# Mutating a minibinder against a C2H2-type domain-containing protein

Target, a C2H2-type domain-containing protein: MSQSDIKKYQNKGIFFHLSKKEYERYKSLPPEQKKLIRAVIKALIYNPDLLSEADYLFKLMQSKTVSPYVCPLCLTPFSSSVSLKQHIRYTEHSKVCPVCGKEFRNTDSTLDHVCKKHNICVS

Starting binder, 66 residues: SPEFKKYYGEEMRELMIKEMEKMIEEMKKRKMLKEALIAEKMVERVKKGELDAALAFMVVSRAYNQ

In silico complex, binder last:
């Protein structure tokens, strides 16, 4: 492989068509914000689950709860660790991860996955 | 290990944190106090390496722009 061929493959781009309005809005952004948009795109390329994780965390933020005792599967807040644990034990939950959609055998394996893969753990 | 080193580096992580902090202060001015509190906790986790900066940035930015 020649040195010219190596330079050809060092930086690759992708191309998006933007409307005139979208392009003009992008061009008007401060340089730091343009850099941040590009960095977010690169992060999503390496980890597409970030979209689902961001949507989940945004929904949690929109609930406006400050309780640390929130069920990761249904987003219901509780006043204590005891009431959260009772809810998990006695409430039938979907066995599907709310972040990535993977299906599991039971609630416990679903919760373990959400904690280990998405860092959303029962507190 | 910091997974963010693979795709955006420390300079960009610091810029994401700084921009989120600006958004949080503006949220406080807009009386979005619960959102700002939650966003502050997310930034603290990012600073500790417990949360991906790009993830936090997408969440805080969405709240800021609603």
């Amino acid at each position: 492989m020649s040195q010219s061929d190596i330079k050809k493959y060092q930086n690759k781009g992708i191309f998006f068509h933007l409307s005139k309005k979208e392009y003009e809005r992008y061009k008007s952004l401060p340089p730091e914000q343009k850099k941040l948009i590009r960095a977010v795109i690169k992060a999503l390329i390496y980890n597409p689950d970030l979209l689902s994780e961001a949507d989940y965390l945004f929904k949690l933020m929109q609930s406006k709860t400050v309780s640390p005792y929130v069920c990761p599967l249904c987003l219901t807040p509780f006043s204590s660790s005891v009431s959260l644990k009772q809810h998990i034990r006695y409430t039938e939950h979907s066995k599907v991860c709310p972040v990535c959609g993977k299906e599991f055998r039971n609630t416990d394996s679903t919760l373990d996955h959400v904690c280990k893969k998405h860092n959303i753990c029962v507190s | 290990s910091p997974e963010f080193k693979k795709y955006y580096g420390e300079e960009m992580r610091e810029l994401m944190i700084k921009e989120m902090e600006k958004m949080i202060e503006e949220m406080k001015k807009r009386k979005m106090l619960k959102e700002a509190l939650i966003a502050e906790k997310m930034v603290e986790r990012v600073k500790k390496g417990e949360l991906d900066a790009a993830l936090a940035f997408m969440v805080v930015s969405r709240a800021y722009n609603q």

The site was a largely hydrophobic, helical stretch of the target. The binder's first two helices met the target's Glu32 to Tyr46, its third lay against Met61 and Lys64, and its fourth faced a greasy patch including Val40, Leu50, Ala54, Leu57 and Phe58.

Every structure and binding verdict here comes from computation rather than experiment. Each trial mutated the working design, the best binder so far, and was compared with it.

## Trial 1

With arginine in place of Lys41, glutamate in place of Leu55 and valine in place of Met58, predicted binding was far weaker. No reliable complex emerged. In the binder's fourth helix, Leu55 and Met58 had both covered the target's Leu50 and Ala54. Adding charge and removing bulk there probably spoiled the hydrophobic fit. The mutations were discarded.

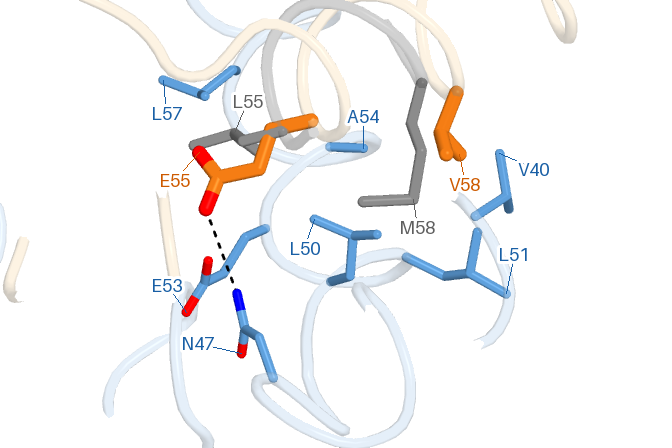
Glutamate in place of Leu55 and valine in place of Met58 near the target's Leu50, Ala54 and Leu57, with old side chains gray, new ones orange and target residues blue. Dashes in these pictures mark polar contacts in a single prediction; the discussion ignores those that don't recur across predictions.

## Trial 2

Histidine in place of Arg45 left predicted binding essentially unchanged. This third-helix arginine had only grazed the target's Asn119, and histidine found no lasting partner, suggesting a peripheral position. The working design kept arginine.

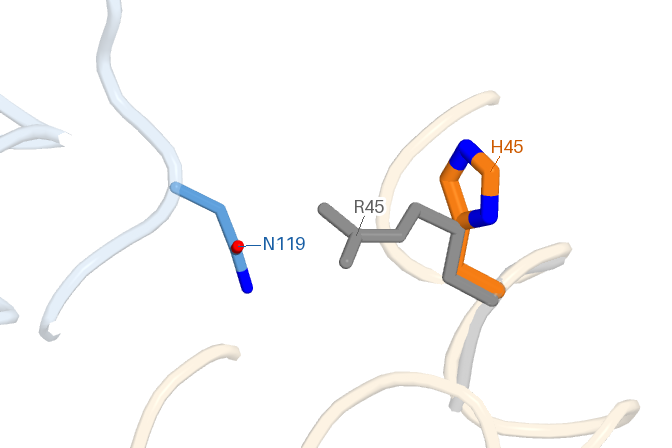
Histidine in place of Arg45, with the target's Asn119.

## Trial 3

Isoleucine in place of Met12 was predicted to improve binding. From the second helix, methionine had reached the target's Lys35, Leu36 and Ala39, whereas isoleucine met only Lys35. The contacts do not explain the gain, though a less flexible side chain may cost less to hold still. Ile12 was kept.

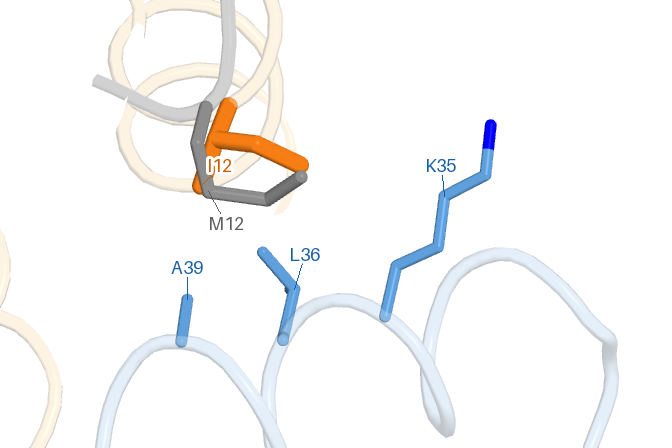
Isoleucine in place of Met12, with the target's Lys35, Leu36 and Ala39.

## Trial 4

Aspartate in place of Leu15 and tyrosine in place of Val59 made predicted binding much weaker. The binder could no longer be placed with confidence. Its Leu15 had rested against the target's Glu32 and Leu36, where aspartate would bring like charges together and remove hydrophobic cover. Tyrosine may also have crowded the target's Ala54, Leu57 and Phe58, which surrounded the valine. Both were dropped.

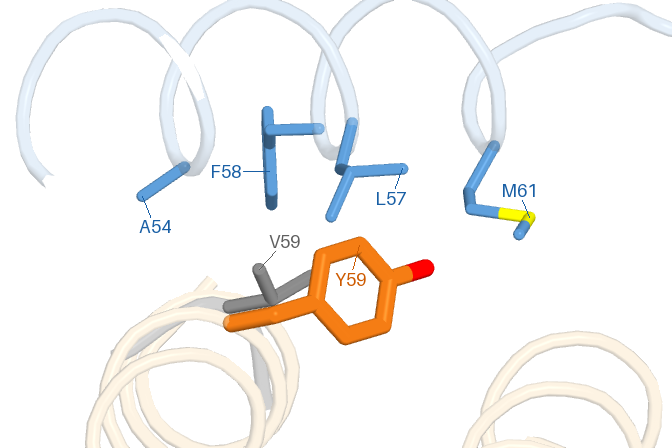
Tyrosine in place of Val59, with the target's Ala54, Leu57, Phe58 and Met61.

## Trial 5

With leucine in place of Met27 and methionine in place of Leu51, the design was predicted to bind better. Position 27, in the second helix, stayed clear of the target. In a binder loop, Met51 brushed the target's Leu57, where leucine had made no lasting contact. That touch hardly explains the gain, but both mutations entered the working design.

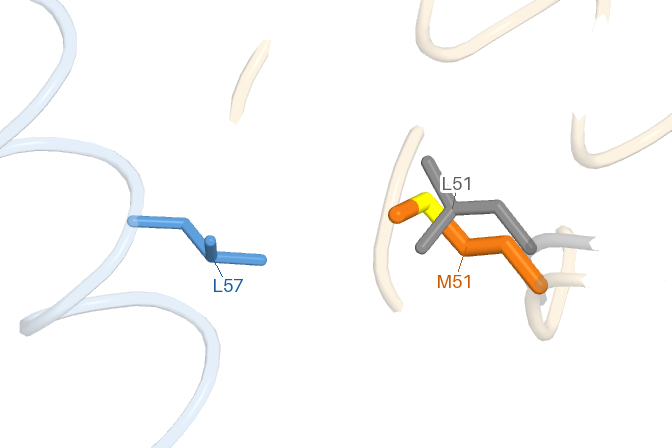
Methionine in place of the binder's Leu51, with the target's Leu57.

## Trial 6

Glycine in place of Ala39 and isoleucine in place of Arg45, both in the third helix, gave stronger predicted binding. Neither new residue touched the target steadily, although alanine had skimmed its Met61. Elsewhere, the binder's Glu11 gained a salt bridge to target Lys35 and its Ile38 reached target Gln62, while its Met58 left target Val40 and Leu44. The benefit may have come from this reseating. Both were carried forward.

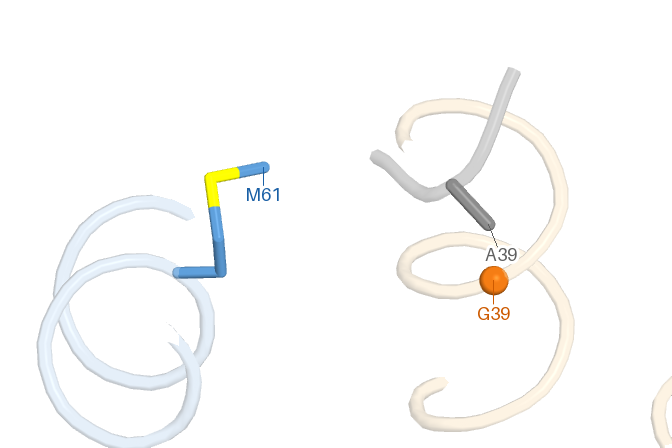
Glycine in place of the binder's Ala39, with the target's Met61.

## Trial 7

Valine in place of Lys5 and methionine in place of Val59 were predicted to impair binding. Position 5, in the first helix, remained off the interface. Methionine kept valine's partners, the target's Ala54, Leu57 and Phe58, but the binder's Arg62 lost its contact with Phe58. The longer side chain may have disturbed its neighbours. Neither mutation was kept.

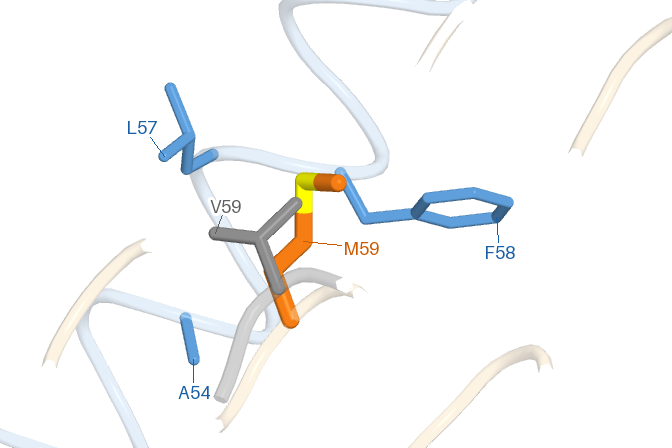
Methionine in place of Val59, with the target's Ala54, Leu57 and Phe58.

## Trial 8

With phenylalanine in place of Tyr7 and tyrosine in place of Glu11, predicted binding became far weaker. Phenylalanine still lay against the target's Ala43 and Tyr46. Tyr11, however, gave up the salt bridge to target Lys35 for only glancing contacts, a plausible but unisolated cause. The pair was rejected.

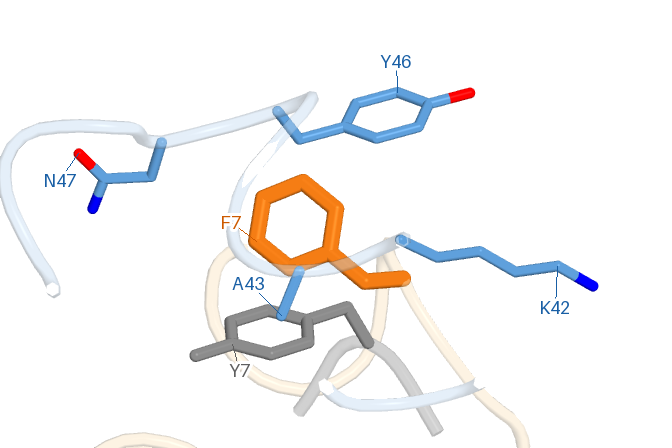
Phenylalanine in place of Tyr7, with the target's Lys42, Ala43 and Tyr46.

## Trial 9

Lysine in place of Leu15 and isoleucine in place of Val59 were predicted to impair binding severely. Ile59 preserved valine's contacts. Lys15 formed a salt bridge with the target's Glu32, but abandoned Leu36 and sat near the like-charged Lys35, which lost its bridge to binder Glu11. The new ion pair apparently could not repay these losses, and the working design stood.

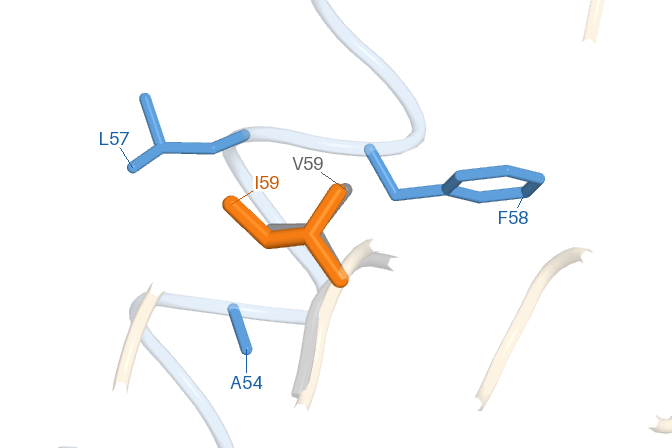
Isoleucine in place of Val59, with the target's Ala54, Leu57 and Phe58.

## Trial 10

Lysine in place of Leu15, now with serine in place of Glu19, gave much weaker predicted binding. Lysine again paired with the target's Glu32 at the expense of Leu36 and close to Lys35. Serine, a turn further along, lost glutamate's hydrogen bond to target Gln33. The repeated pattern cast suspicion on Lys15, and both mutations were discarded.

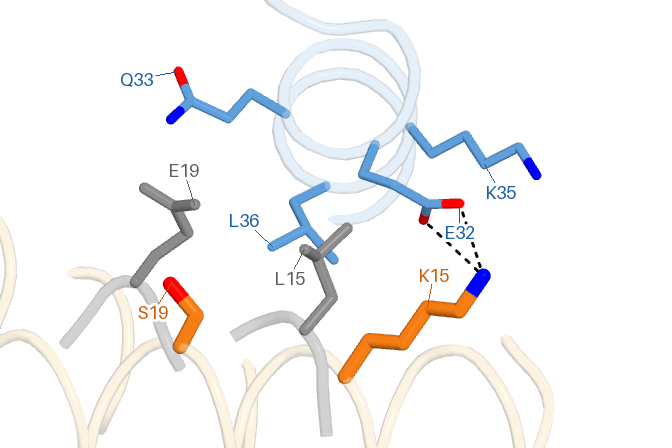
Lysine in place of Leu15 and serine in place of Glu19, with the target's Glu32, Gln33, Lys35 and Leu36.

## Trial 11

With phenylalanine in place of Tyr7, valine in place of Ile38 and tyrosine in place of Val59, the design was predicted to bind far worse. Phe7 lost the target's Ala43, and the shorter Val38 held Met61 but not Phe58 or Gln62. Tyr59 exchanged target Ala54 for Met61, perhaps because its ring could not fit where valine had. None was retained.

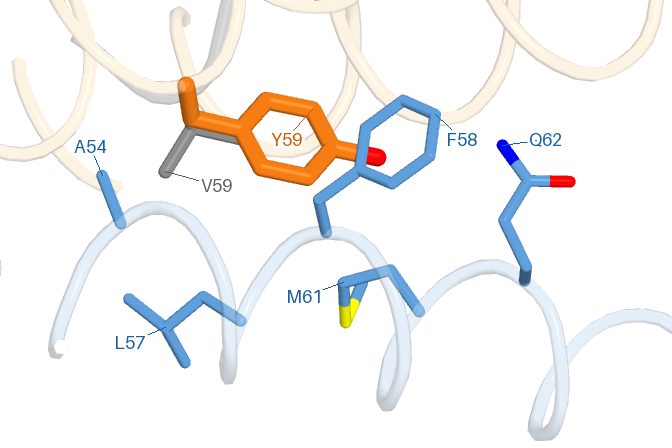
Tyrosine in place of Val59, with the target's Ala54, Leu57, Phe58 and Met61.

## Trial 12

Methionine in place of Ile12, arginine in place of Ile45 and leucine in place of Met51, all starting residues, made predicted binding far weaker. Met12 regained the target's Leu36 and Ala39, so touching more residues was no guarantee of improvement. Leu51 lost methionine's now steady contact with target Leu57, and Arg45 merely grazed Asn119. The reversions were dropped.

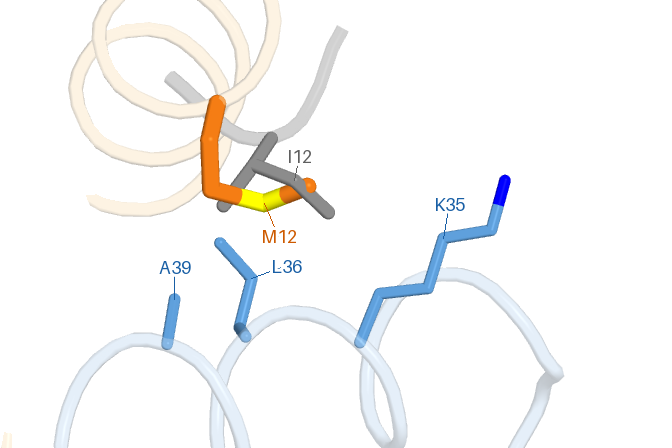
Methionine in place of Ile12, with the target's Lys35, Leu36 and Ala39.

## Trial 13

Phenylalanine in place of Tyr7, glutamate in place of Leu15 and lysine in place of Val59 were predicted to impair binding greatly. No trustworthy binding arrangement was found. Charges had replaced the hydrophobic side chains covering the target's Leu36 and its Ala54, Leu57 and Phe58, and burying unpaired charge is generally costly. The working design stayed as it was.

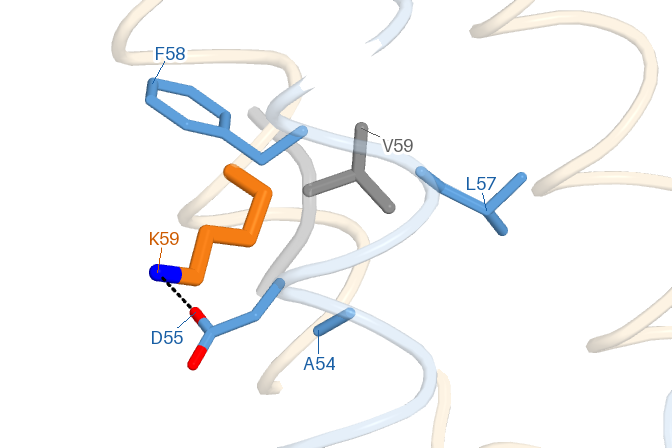
Lysine in place of Val59, with the target's Ala54, Asp55, Leu57 and Phe58.

## Trial 14

With alanine in place of Tyr7, glutamate in place of Leu37 and arginine in place of Ile45, predicted binding was stronger. Alanine kept the target's Ala43 and Tyr46 and added Lys42. Beside it, binder Lys6 reached target Tyr46, and binder Tyr8 met target Ala39 and Ala43. Removing the ring may have let the first helix settle closer, even as binder Glu11 lost its salt bridge. Glu37 made no lasting contact and Arg45 only brushed the target's His118 and Asn119, but indirect contributions remained possible. All three were adopted.

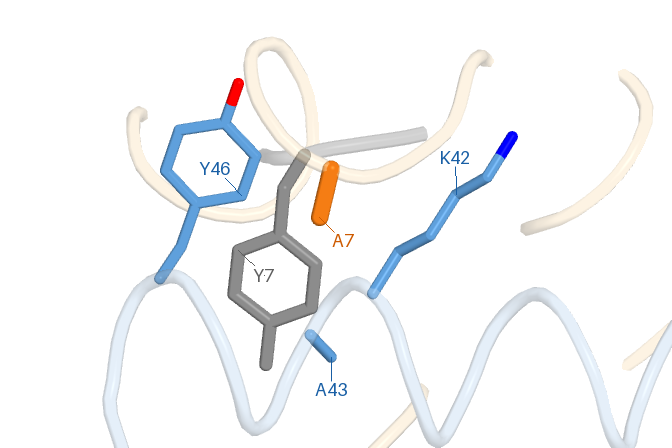
Alanine in place of Tyr7, with the old binder laid onto the new pose and the target's Lys42, Ala43 and Tyr46.

## Trial 15

Isoleucine in place of Lys6 and leucine in place of Met16 gave weaker predicted binding. Ile6 lost the target's Tyr46, while Leu16 kept Leu36 but not Ala39. The binder's Ala7 also left target Lys42 and Ala43. The longer original side chains probably bridged these gaps better, and they stayed.

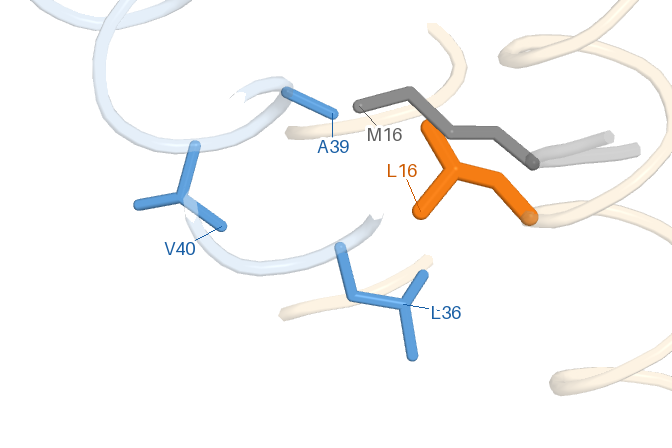
Leucine in place of Met16, with the target's Leu36, Ala39 and Val40.

## Trial 16

Proline in place of Leu55 was predicted to bind far worse. It retained the target's Leu50 and Glu53 but lost Ala54 and Leu57, and first-helix contacts loosened too. Proline has less reach and can distort a helix. As the only mutation, it pointed directly to this position's importance, and leucine was kept.

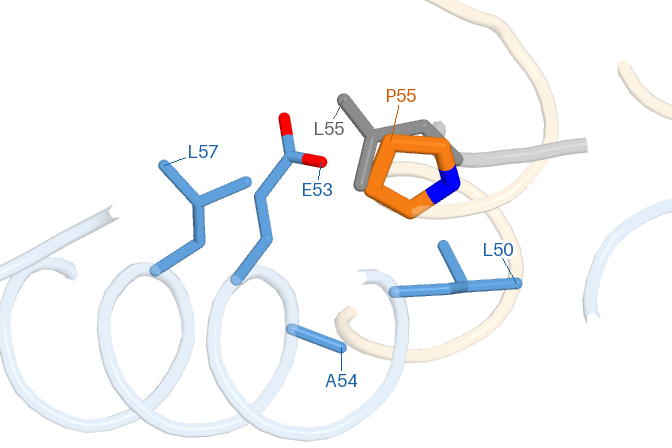
Proline in place of Leu55, with the target's Leu50, Glu53, Ala54 and Leu57.

## Trial 17

With tryptophan in place of Lys34 and glutamate in place of Met58, predicted binding was much weaker. In the third helix, tryptophan kept the target's Thr65 and added Gln62. Glu58 lost target Val40, Leu44 and Ala54 and lay against target Leu50 and Leu51. A carboxylate in this greasy hollow was the likelier cause. Both were rejected.

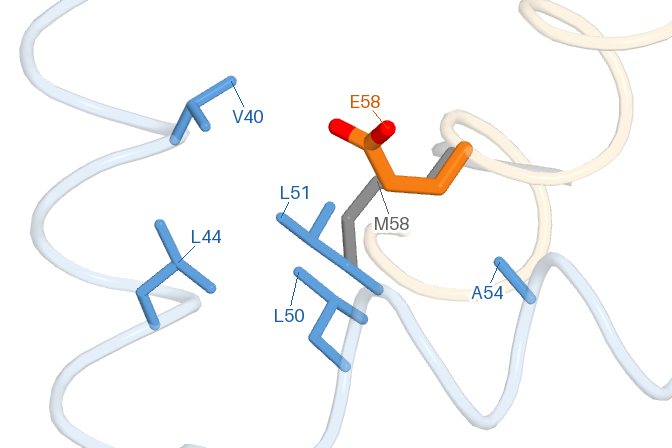
Glutamate in place of Met58, with the target's Val40, Leu44, Leu50, Leu51 and Ala54.

## Trial 18

Alanine in place of Leu15, glutamine in place of Glu35 and arginine in place of Ala63 were predicted to impair binding. Ala15 scarcely reached the target's Glu32 and Leu36, and Gln35 kept Thr65 but lost Met61. Arg63 added target Phe58 to its contact with Met61, while binder Gln66 lost its hydrogen bond to target Gln62. The losses seemingly outweighed the gain, and none was kept.

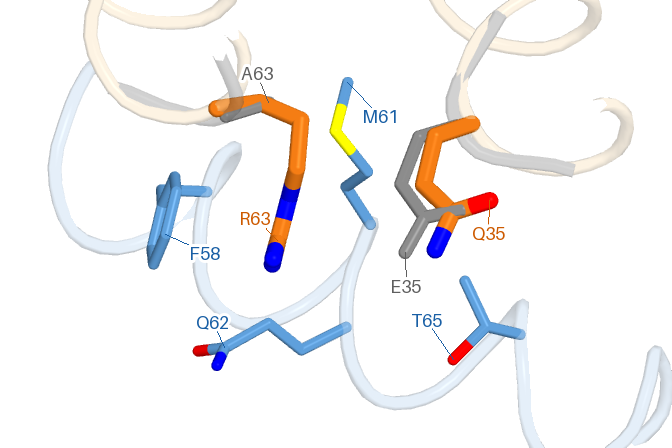
Arginine in place of Ala63 and glutamine in place of Glu35, with the target's Phe58, Met61, Gln62 and Thr65.

## The best design

The design from trial 14 was best overall, with a confidently modelled interface and far stronger predicted binding than the start. It carried Ala7, Ile12, Leu27, Glu37, Gly39 and Met51.

Final sequence: SPEFKKAYGEEIRELMIKEMEKMIEELKKRKMLKEAEIGEKMVERVKKGEMDAALAFMVVSRAYNQ

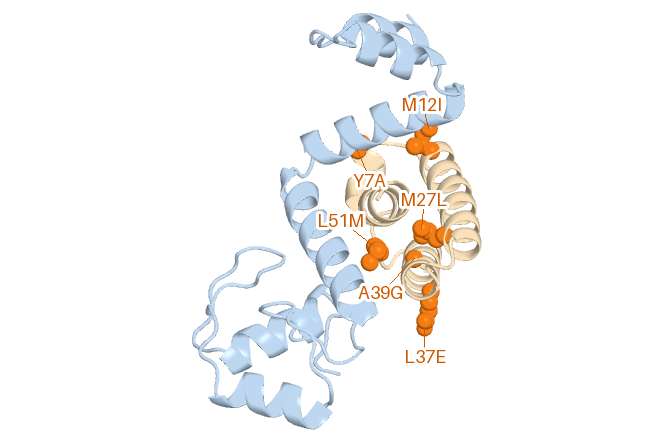
The final complex, with the target pale blue, the binder pale orange and side chains differing from the start as orange spheres.

## What this target wants

The predictions favor a hydrophobic fourth helix on the binder: Leu55 over the target's Leu50, Ala54 and Leu57, Phe57 against Leu36 and Val40, Met58 reaching Val40 and Leu44, and a compact Val59 beside Phe58. At the edge, binder Arg62 paired with target Asp55, and binder Ile38 met target Met61.

They also favor the binder's Leu15 and Met16 covering target Leu36, isoleucine at 12 against target Lys35, and a small Ala7 between Lys6 and Tyr8, near target Ala43 and Tyr46.

They disfavor charge at binder positions 15, 55, 58 and 59, proline at 55, shorter side chains at 15 and 58, and anything tried at 59 that was larger than valine. Only isoleucine at 12 and proline at 55 showed their effects in isolation, so the other preferences are inferences from contacts and combined mutations.